A nanobody designed against a CULT domain protein from Terasakiella

The target was a CULT domain-containing protein from the bacterium Terasakiella, possibly represented here by a single domain.

Target sequence: MPLDAQKDLSDKDELLLGKEKLFCASCGHWVTTNELKVSIKEAHDHTVFNPAGIVFNIGCFRDAPGCWATGTPSSDFSWFSGYHWRMALCEGCGKHMGWLFTGGEPFPAFYGLILKYLSETSNNDTKS

Starting binder, a 121-residue nanobody: QVQLVESGGGLVQAGGSLRLSCAASGFTDGVDVEAWYRQAPGKEREWVAAISVSDGSTRYADSVKGRFTISRDNAKNTVYLQMNSLKPEDTAVYYCNVLQVYGIDYFLDYWGQGTQVTVSA

This is the structural model for those sequences.
Amino acid sequence: MPLDAQKDLSDKDELLLGKEKLFCASCGHWVTTNELKVSIKEAHDHTVFNPAGIVFNIGCFRDAPGCWATGTPSSDFSWFSGYHWRMALCEGCGKHMGWLFTGGEPFPAFYGLILKYLSETSNNDTKS
Amino acid sequence: QVQLVESGGGLVQAGGSLRLSCAASGFTDGVDVEAWYRQAPGKEREWVAAISVSDGSTRYADSVKGRFTISRDNAKNTVYLQMNSLKPEDTAVYYCNVLQVYGIDYFLDYWGQGTQVTVSA
């Protein structure tokens, strides 16, 4: 199964079934897949707030191979009790995509990705 | 108070090398990620390389992998970009960027003034 933003358009009306791949909406880098979705605290989708009141809609994934998790794990203001967070950046363009949460249960690690920064297409429809 | 000072830019022939430096001062807390971006005329600023202060891990844009190396001198709060095998396409103003993380989504970006790199054919 090819993974390619520049794929030949013989499959143009049959995009990869949308159920598999999710890309960075800014640069088209492959980030994760729908098969990696996981429920954390009884939901995949969460609406969360930072201390300044900014709202994020995040989705939980068991893994995000296209992200670089960096920084020292912190529990400060963690949205998921028992977890520490690190920021997760797109490996293709450095955009902040969400967070890696570690050290909790039942999943020792998962990514909370900002859903509006994910796309089911790789931006290859521009052809330019 | 907070200052990022880039240096090391200049004019170089294709195939040559330059080393950029970014000296960071005025930070009362530690920094978390240091990065280089570049902006060519008429284009958007693009990410080039980044280094995590906490664990030393690095990441590179595909266009520079194998040619550029980011590194950091922790004692001097200085980050370097070693640029080898330069191409005319690398011509841009290069900006140092520092990211501080204060909370789960409270990040502060700081930017330097930029240093010009010009690669002649």

The site comprised strand residues of the target, including N50, F56, W68, T70, W85, M87, L89 and W99, and loop residues, including F77, W79, E91 to G94 and H96. Numbering is sequential along each chain and follows no antibody scheme. All structures and binding effects described here were computed, and none should be taken as an experimental result.

Each mutant was compared with the parent sequence, meaning the best design up to that point. Swaps were always in the binder and were carried forward only where stated.

1. The swap G103→S altered a CDR3 glycine that only grazed target W85. It produced essentially unaltered predicted binding. The serine packed against target F77, but this contact brought no evident benefit, and the parent sequence was retained.

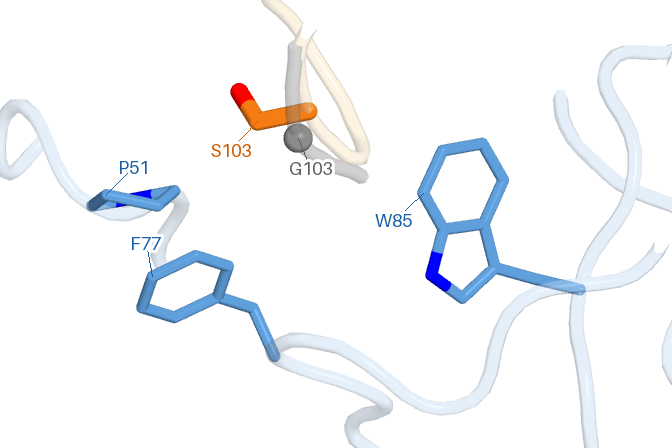
G103→S near target P51, F77 and W85, with the old side chain in gray, the new one in orange and target residues in blue. The close-ups each come from a single predicted structure, whose polar contacts are dashed; only those that persist from model to model count as bonds in the text.

2. This mutant combined S54→G in CDR2 with I104→L in CDR3. S54 had rested on target G71, while I104 had packed among target F77, W79, W85, W99 and F101 and made a backbone hydrogen bond to W99. The mutant was predicted to bind far less strongly than the parent sequence. It could not be placed reliably on the target. Leucine branches differently from isoleucine and may have fitted the aromatic pocket poorly, but the two swaps were not separated.

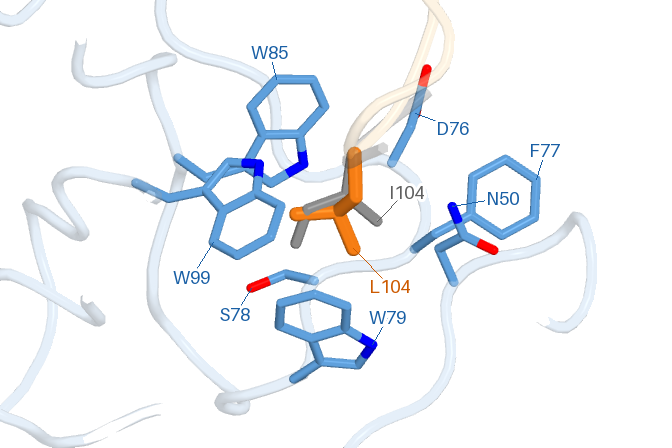
I104→L with target N50, F77, W79, W85 and W99.

3. I104→Q put a polar amide in place of the isoleucine in the target's aromatic pocket. The swap left the nanobody a much weaker binder in the prediction. No dependable binding geometry emerged. Burying an amide costs its hydrogen bonds to water, which the surrounding rings probably could not repay.

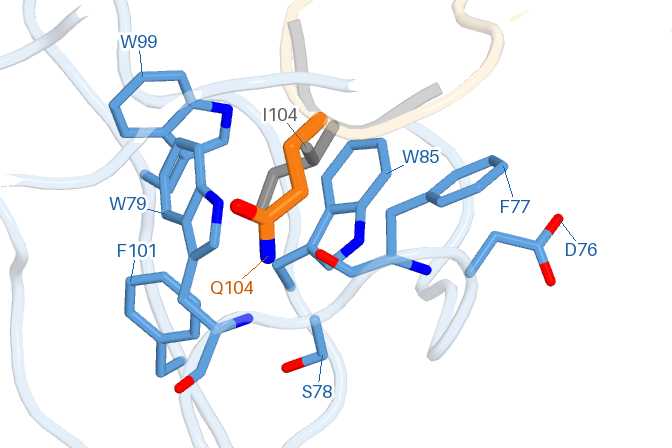
I104→Q with target F77, W79, W85, W99 and F101.

4. The binder was changed by I104→G, removing the side chain that lay against target F77, W79, W85, W99 and F101. Severe impairment of predicted binding followed, and the binder's position became uncertain. Glycine would presumably leave the pocket empty and make the loop more flexible.

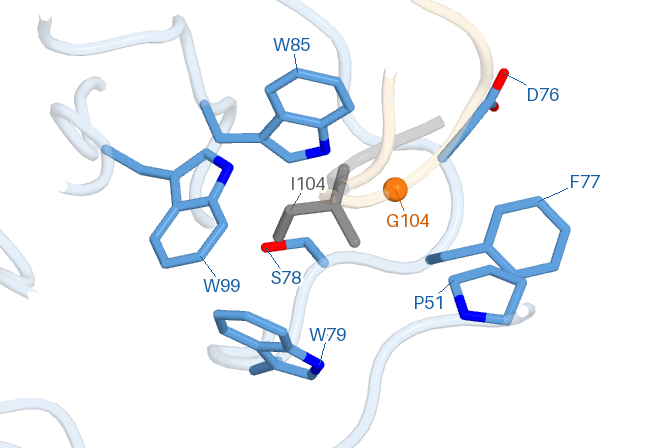
I104→G with target F77, W79, W85 and W99.

5. G103→W introduced a large ring where glycine had lightly touched target W85. The mutant was expected to keep roughly the affinity of the parent sequence and was not adopted. The tryptophan packed on target F77, while binder I104 lost contact with target F101. The similar results for glycine, serine and tryptophan suggested that position 103 had room to spare and contributed little.

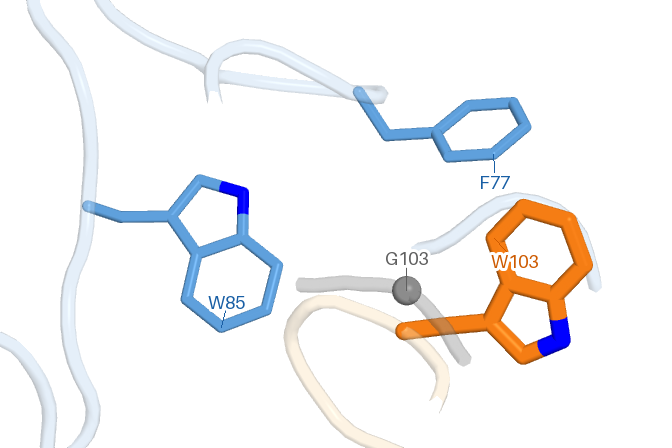
G103→W beside target F77 and W85.

6. I104→R exchanged the hydrocarbon side chain among the target's aromatic rings for a long, positively charged one. It produced far weaker predicted binding, with no well-defined complex. Arginine can stack on tryptophan, but here its length and the cost of burying its charge probably outweighed any such attraction.

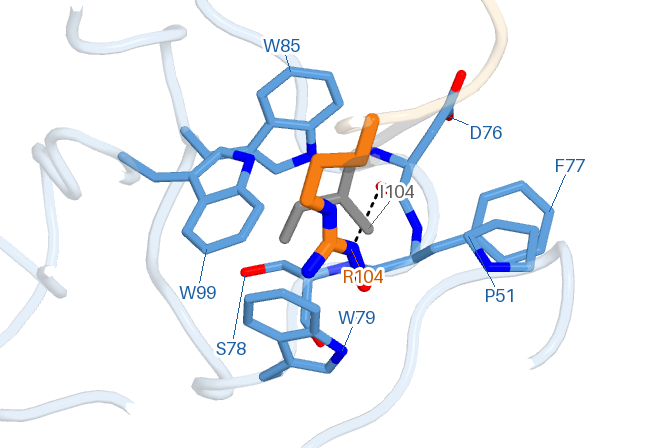
I104→R with target D76, F77, W79, W85 and W99.

7. A50→M in CDR2 was paired with L99→I in CDR3. Binder A50 had packed on target W68, and binder L99 on target M87. This mutant was predicted to bind less strongly than the parent sequence. The methionine kept the W68 contact and reached target G94, whereas the isoleucine only brushed M87. Either crowding at position 50 or looser packing at position 99 could have been responsible.

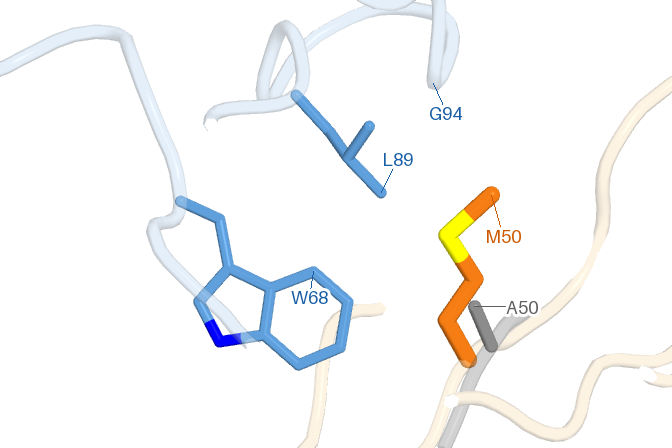
A50→M with target W68, L89 and G94.

8. S52→D and S54→A were made together in CDR2. S52 had packed on target W68 and hydrogen-bonded to target T70, and S54 had touched target G71. The pair left the nanobody a weaker binder in the model, and its placement was unreliable. A carboxylate may have been unwelcome against the W68 ring, although the alanine could also have contributed.

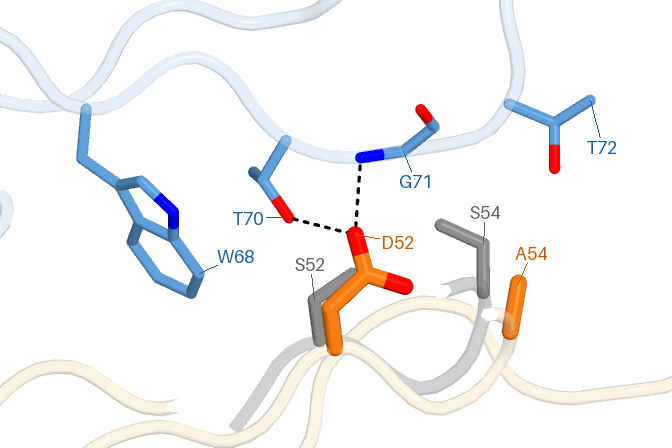
S52→D and S54→A near target W68, T70, G71 and T72.

9. The binder was changed by S52→G alone, removing the serine side chain that met target W68 and T70. Predicted binding was enhanced. The glycine made only marginal contact with either residue, but binder D55 and S57 gained hydrogen bonds to T70, and S57 now packed on W68. The extra room or backbone freedom probably let CDR2 settle more favorably. This mutant became the parent sequence.

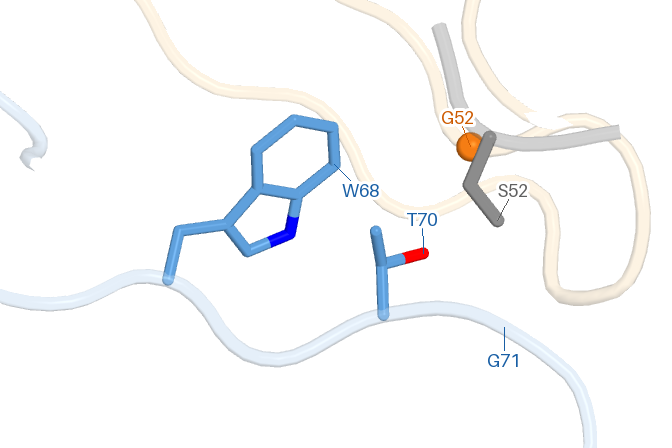
S52→G with target W68, T70 and G71.

10. V33→L in CDR1 was combined with L99→R in CDR3. V33 had packed on target W68 and M87, and binder L99 on M87. The mutant was predicted to gain affinity. L33 kept the valine's contacts and extended to target L89, R99 still packed on M87, and framework residue W47 lost its contact with target E91. Fuller coverage of the hydrophobic patch was a plausible cause, though this mutant could not apportion the credit. Both swaps entered the parent sequence.

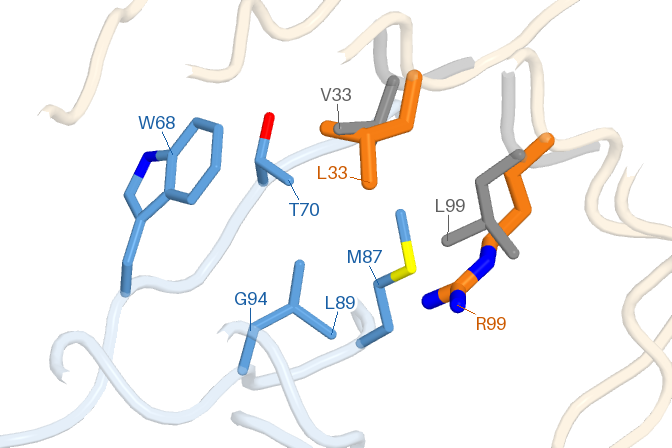
V33→L and L99→R with target W68, T70, M87, L89 and G94.

11. L33→V restored valine where leucine had spanned target W68, M87 and L89, with binder R99 left in place. The reversal produced weaker predicted binding. Valine no longer reached L89, and renewed packing of binder W47 and R59 on target E91 did not compensate. This isolated a benefit of the leucine, most likely its longer reach.

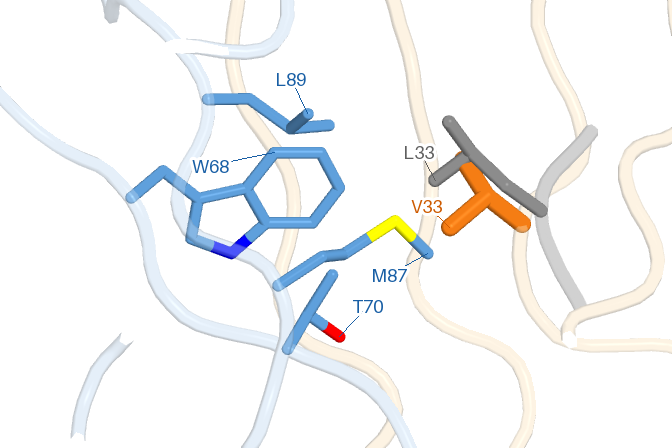
L33→V with target W68, T70, M87 and L89.

12. L33→E placed an acidic side chain where leucine had covered target W68, M87 and L89. The mutant was predicted to bind far less strongly than the parent sequence, and no credible arrangement of the complex was found. Glutamate is long enough for this patch, but its charge would probably have been buried without a partner.

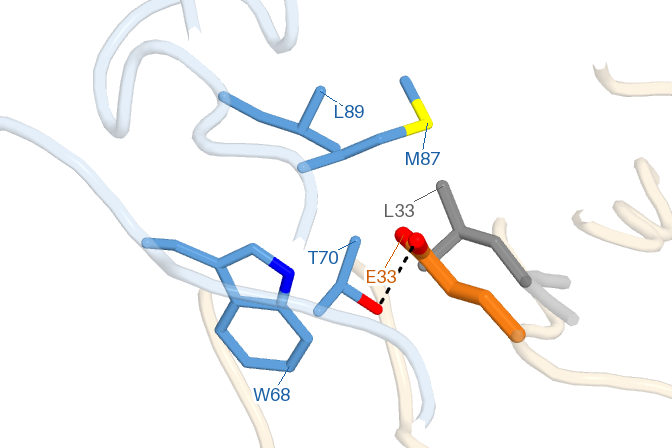
L33→E with target W68, T70, M87 and L89.

13. L33→R was made together with I104→F. L33 had packed on target W68, M87 and L89; in this parent sequence, I104 lay against target W79, W85, W99 and F101 and kept its backbone bond to W99. The swaps left the nanobody a much weaker predicted binder with no settled orientation. A charge on the hydrophobic patch, an oversized ring in the pocket, or both could explain the loss.

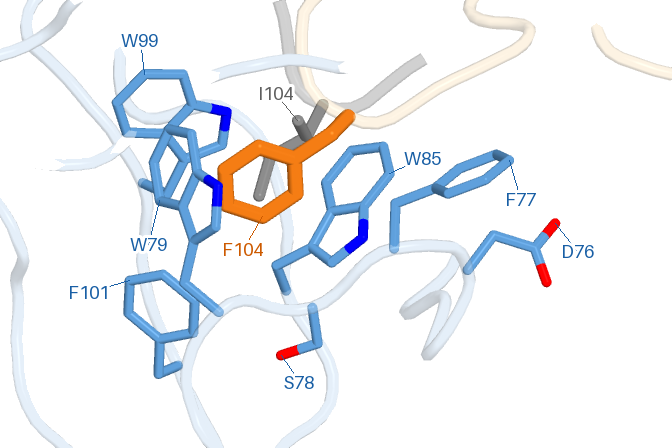
I104→F with target F77, W79, W85, W99 and F101.

14. The binder was changed by L33→P, replacing the leucine on target W68, M87 and L89 with a short ring. Predicted binding was impaired. Proline touched only W68, and binder V101 lost its packing on M87, although binder R59 regained packing on target E91. Like valine, proline appeared too short to cover the patch, and it may also have distorted the backbone.

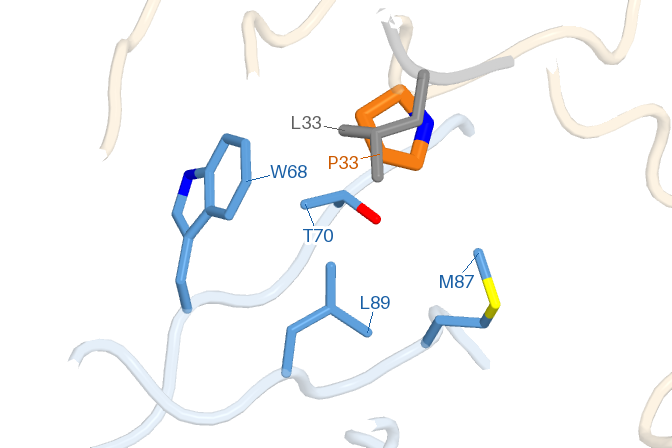
L33→P with target W68, T70, M87 and L89.

15. R99→A shortened the CDR3 side chain that packed on target M87. The mutant was expected to lose affinity. Alanine made no lasting contact with the target, and added packing of binder R59 on target E91 did not offset this. Position 99 seemed to need enough length to reach M87; whether arginine was preferable to the original leucine remained untested in isolation.

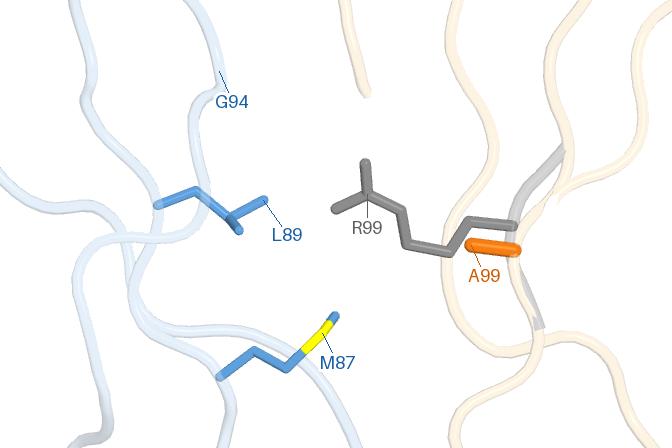
R99→A near target M87, L89 and G94.

16. L33→A cut the side chain on target W68, M87 and L89 down to a methyl group. It produced far weaker predicted binding. Alanine touched target W68 and T70 but neither M87 nor L89. Binder W47 regained target E91, while binder I104 lost target F101. The large penalty was consistent with a gap left over the hydrophobic patch.

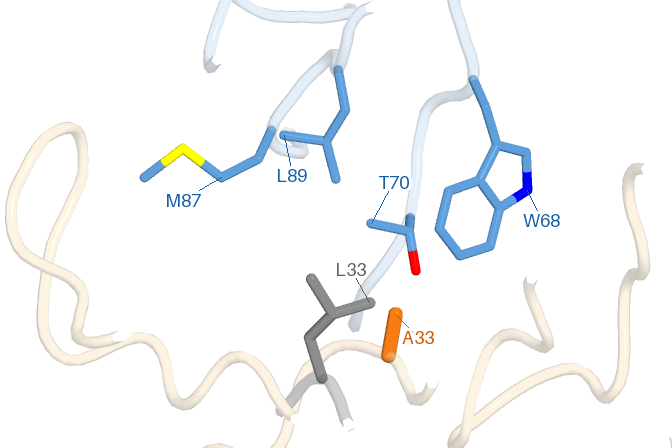
L33→A with target W68, T70, M87 and L89.

17. A50→I and R59→T were combined in CDR2. Both original residues had packed on target W68, and R59 had formed a salt bridge with target E91. The mutant was predicted to bind far less strongly than the parent sequence and could not be positioned with confidence. Threonine cannot form that salt bridge, and isoleucine may have crowded W68, but their separate effects were unknown.

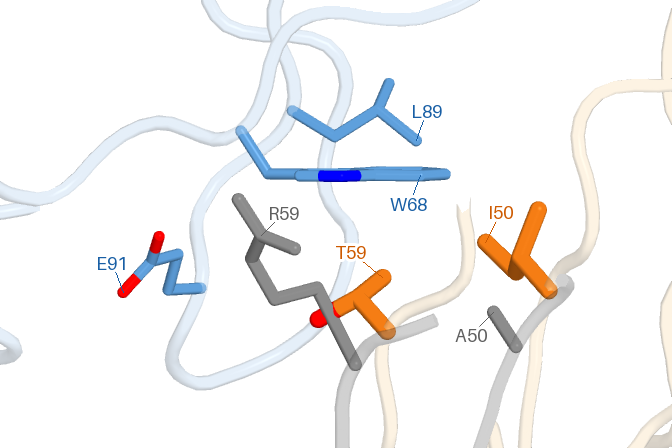
A50→I and R59→T with target W68, L89 and E91.

18. I104→P replaced the isoleucine that packed on target W79, W85, W99 and F101 and bonded through its backbone to W99. The swap left the nanobody a stronger predicted binder. Proline packed on target F77, W79, W85 and W99, and the backbone hydrogen bond now went to target N50. Binder D105 gained packing on target H96 while giving up packing on N50 and W99 and a hydrogen bond to N50, though a backbone link to N50 was still modelled. Binder R59 again packed on target E91. Proline's compact nonpolar ring probably nested well among the aromatic faces, and it may have stiffened the loop. The swap was kept.

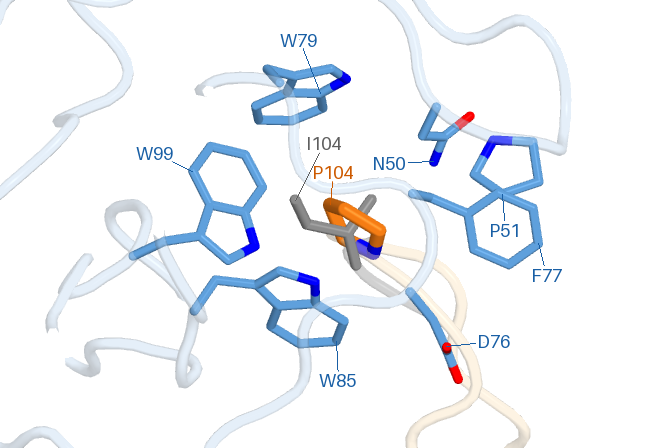
I104→P with target N50, F77, W79, W85 and W99.

The best design overall was mutant 18, which carried V33→L, S52→G, L99→R and I104→P. It was predicted to bind far better than the starting nanobody, although confidence in its modelled interface was only moderate.

Final sequence: QVQLVESGGGLVQAGGSLRLSCAASGFTDGVDLEAWYRQAPGKEREWVAAIGVSDGSTRYADSVKGRFTISRDNAKNTVYLQMNSLKPEDTAVYYCNVRQVYGPDYFLDYWGQGTQVTVSA

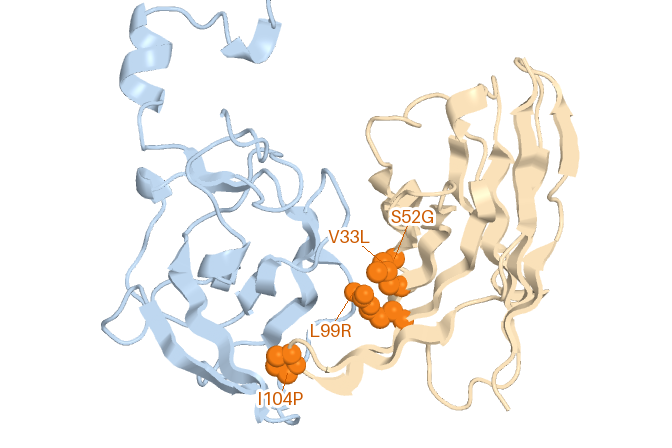
The final complex, with the target in pale blue, the binder in pale orange and side chains that differ from the start as orange spheres.

The predictions favored a binder that filled two hydrophobic regions of this target. The pocket lined by target F77, W79, W85 and W99 preferred a compact nonpolar residue at binder position 104, with proline ahead of isoleucine. Glycine, glutamine and arginine were strongly disfavored there, while leucine and phenylalanine fared badly in double mutants only. The patch of target W68, M87 and L89 preferred leucine at binder position 33; shorter side chains and glutamate were disfavored, as was a double mutant carrying arginine.

Around these regions, the predictions favored a side chain at binder position 99 long enough to reach target M87, and glycine at position 52, with binder D55 and S57 hydrogen-bonding to target T70 and W68. Keeping binder A50 small and preserving the salt bridge from binder R59 to target E91 appeared prudent, on the evidence of paired swaps alone. Binder W47, V101, D105, Y106 and F107 also contacted the target but were not varied, and position 103 tolerated both small and large residues. The main things to avoid, according to the predictions, were buried polar or charged groups and unfilled space at binder positions 33 and 104.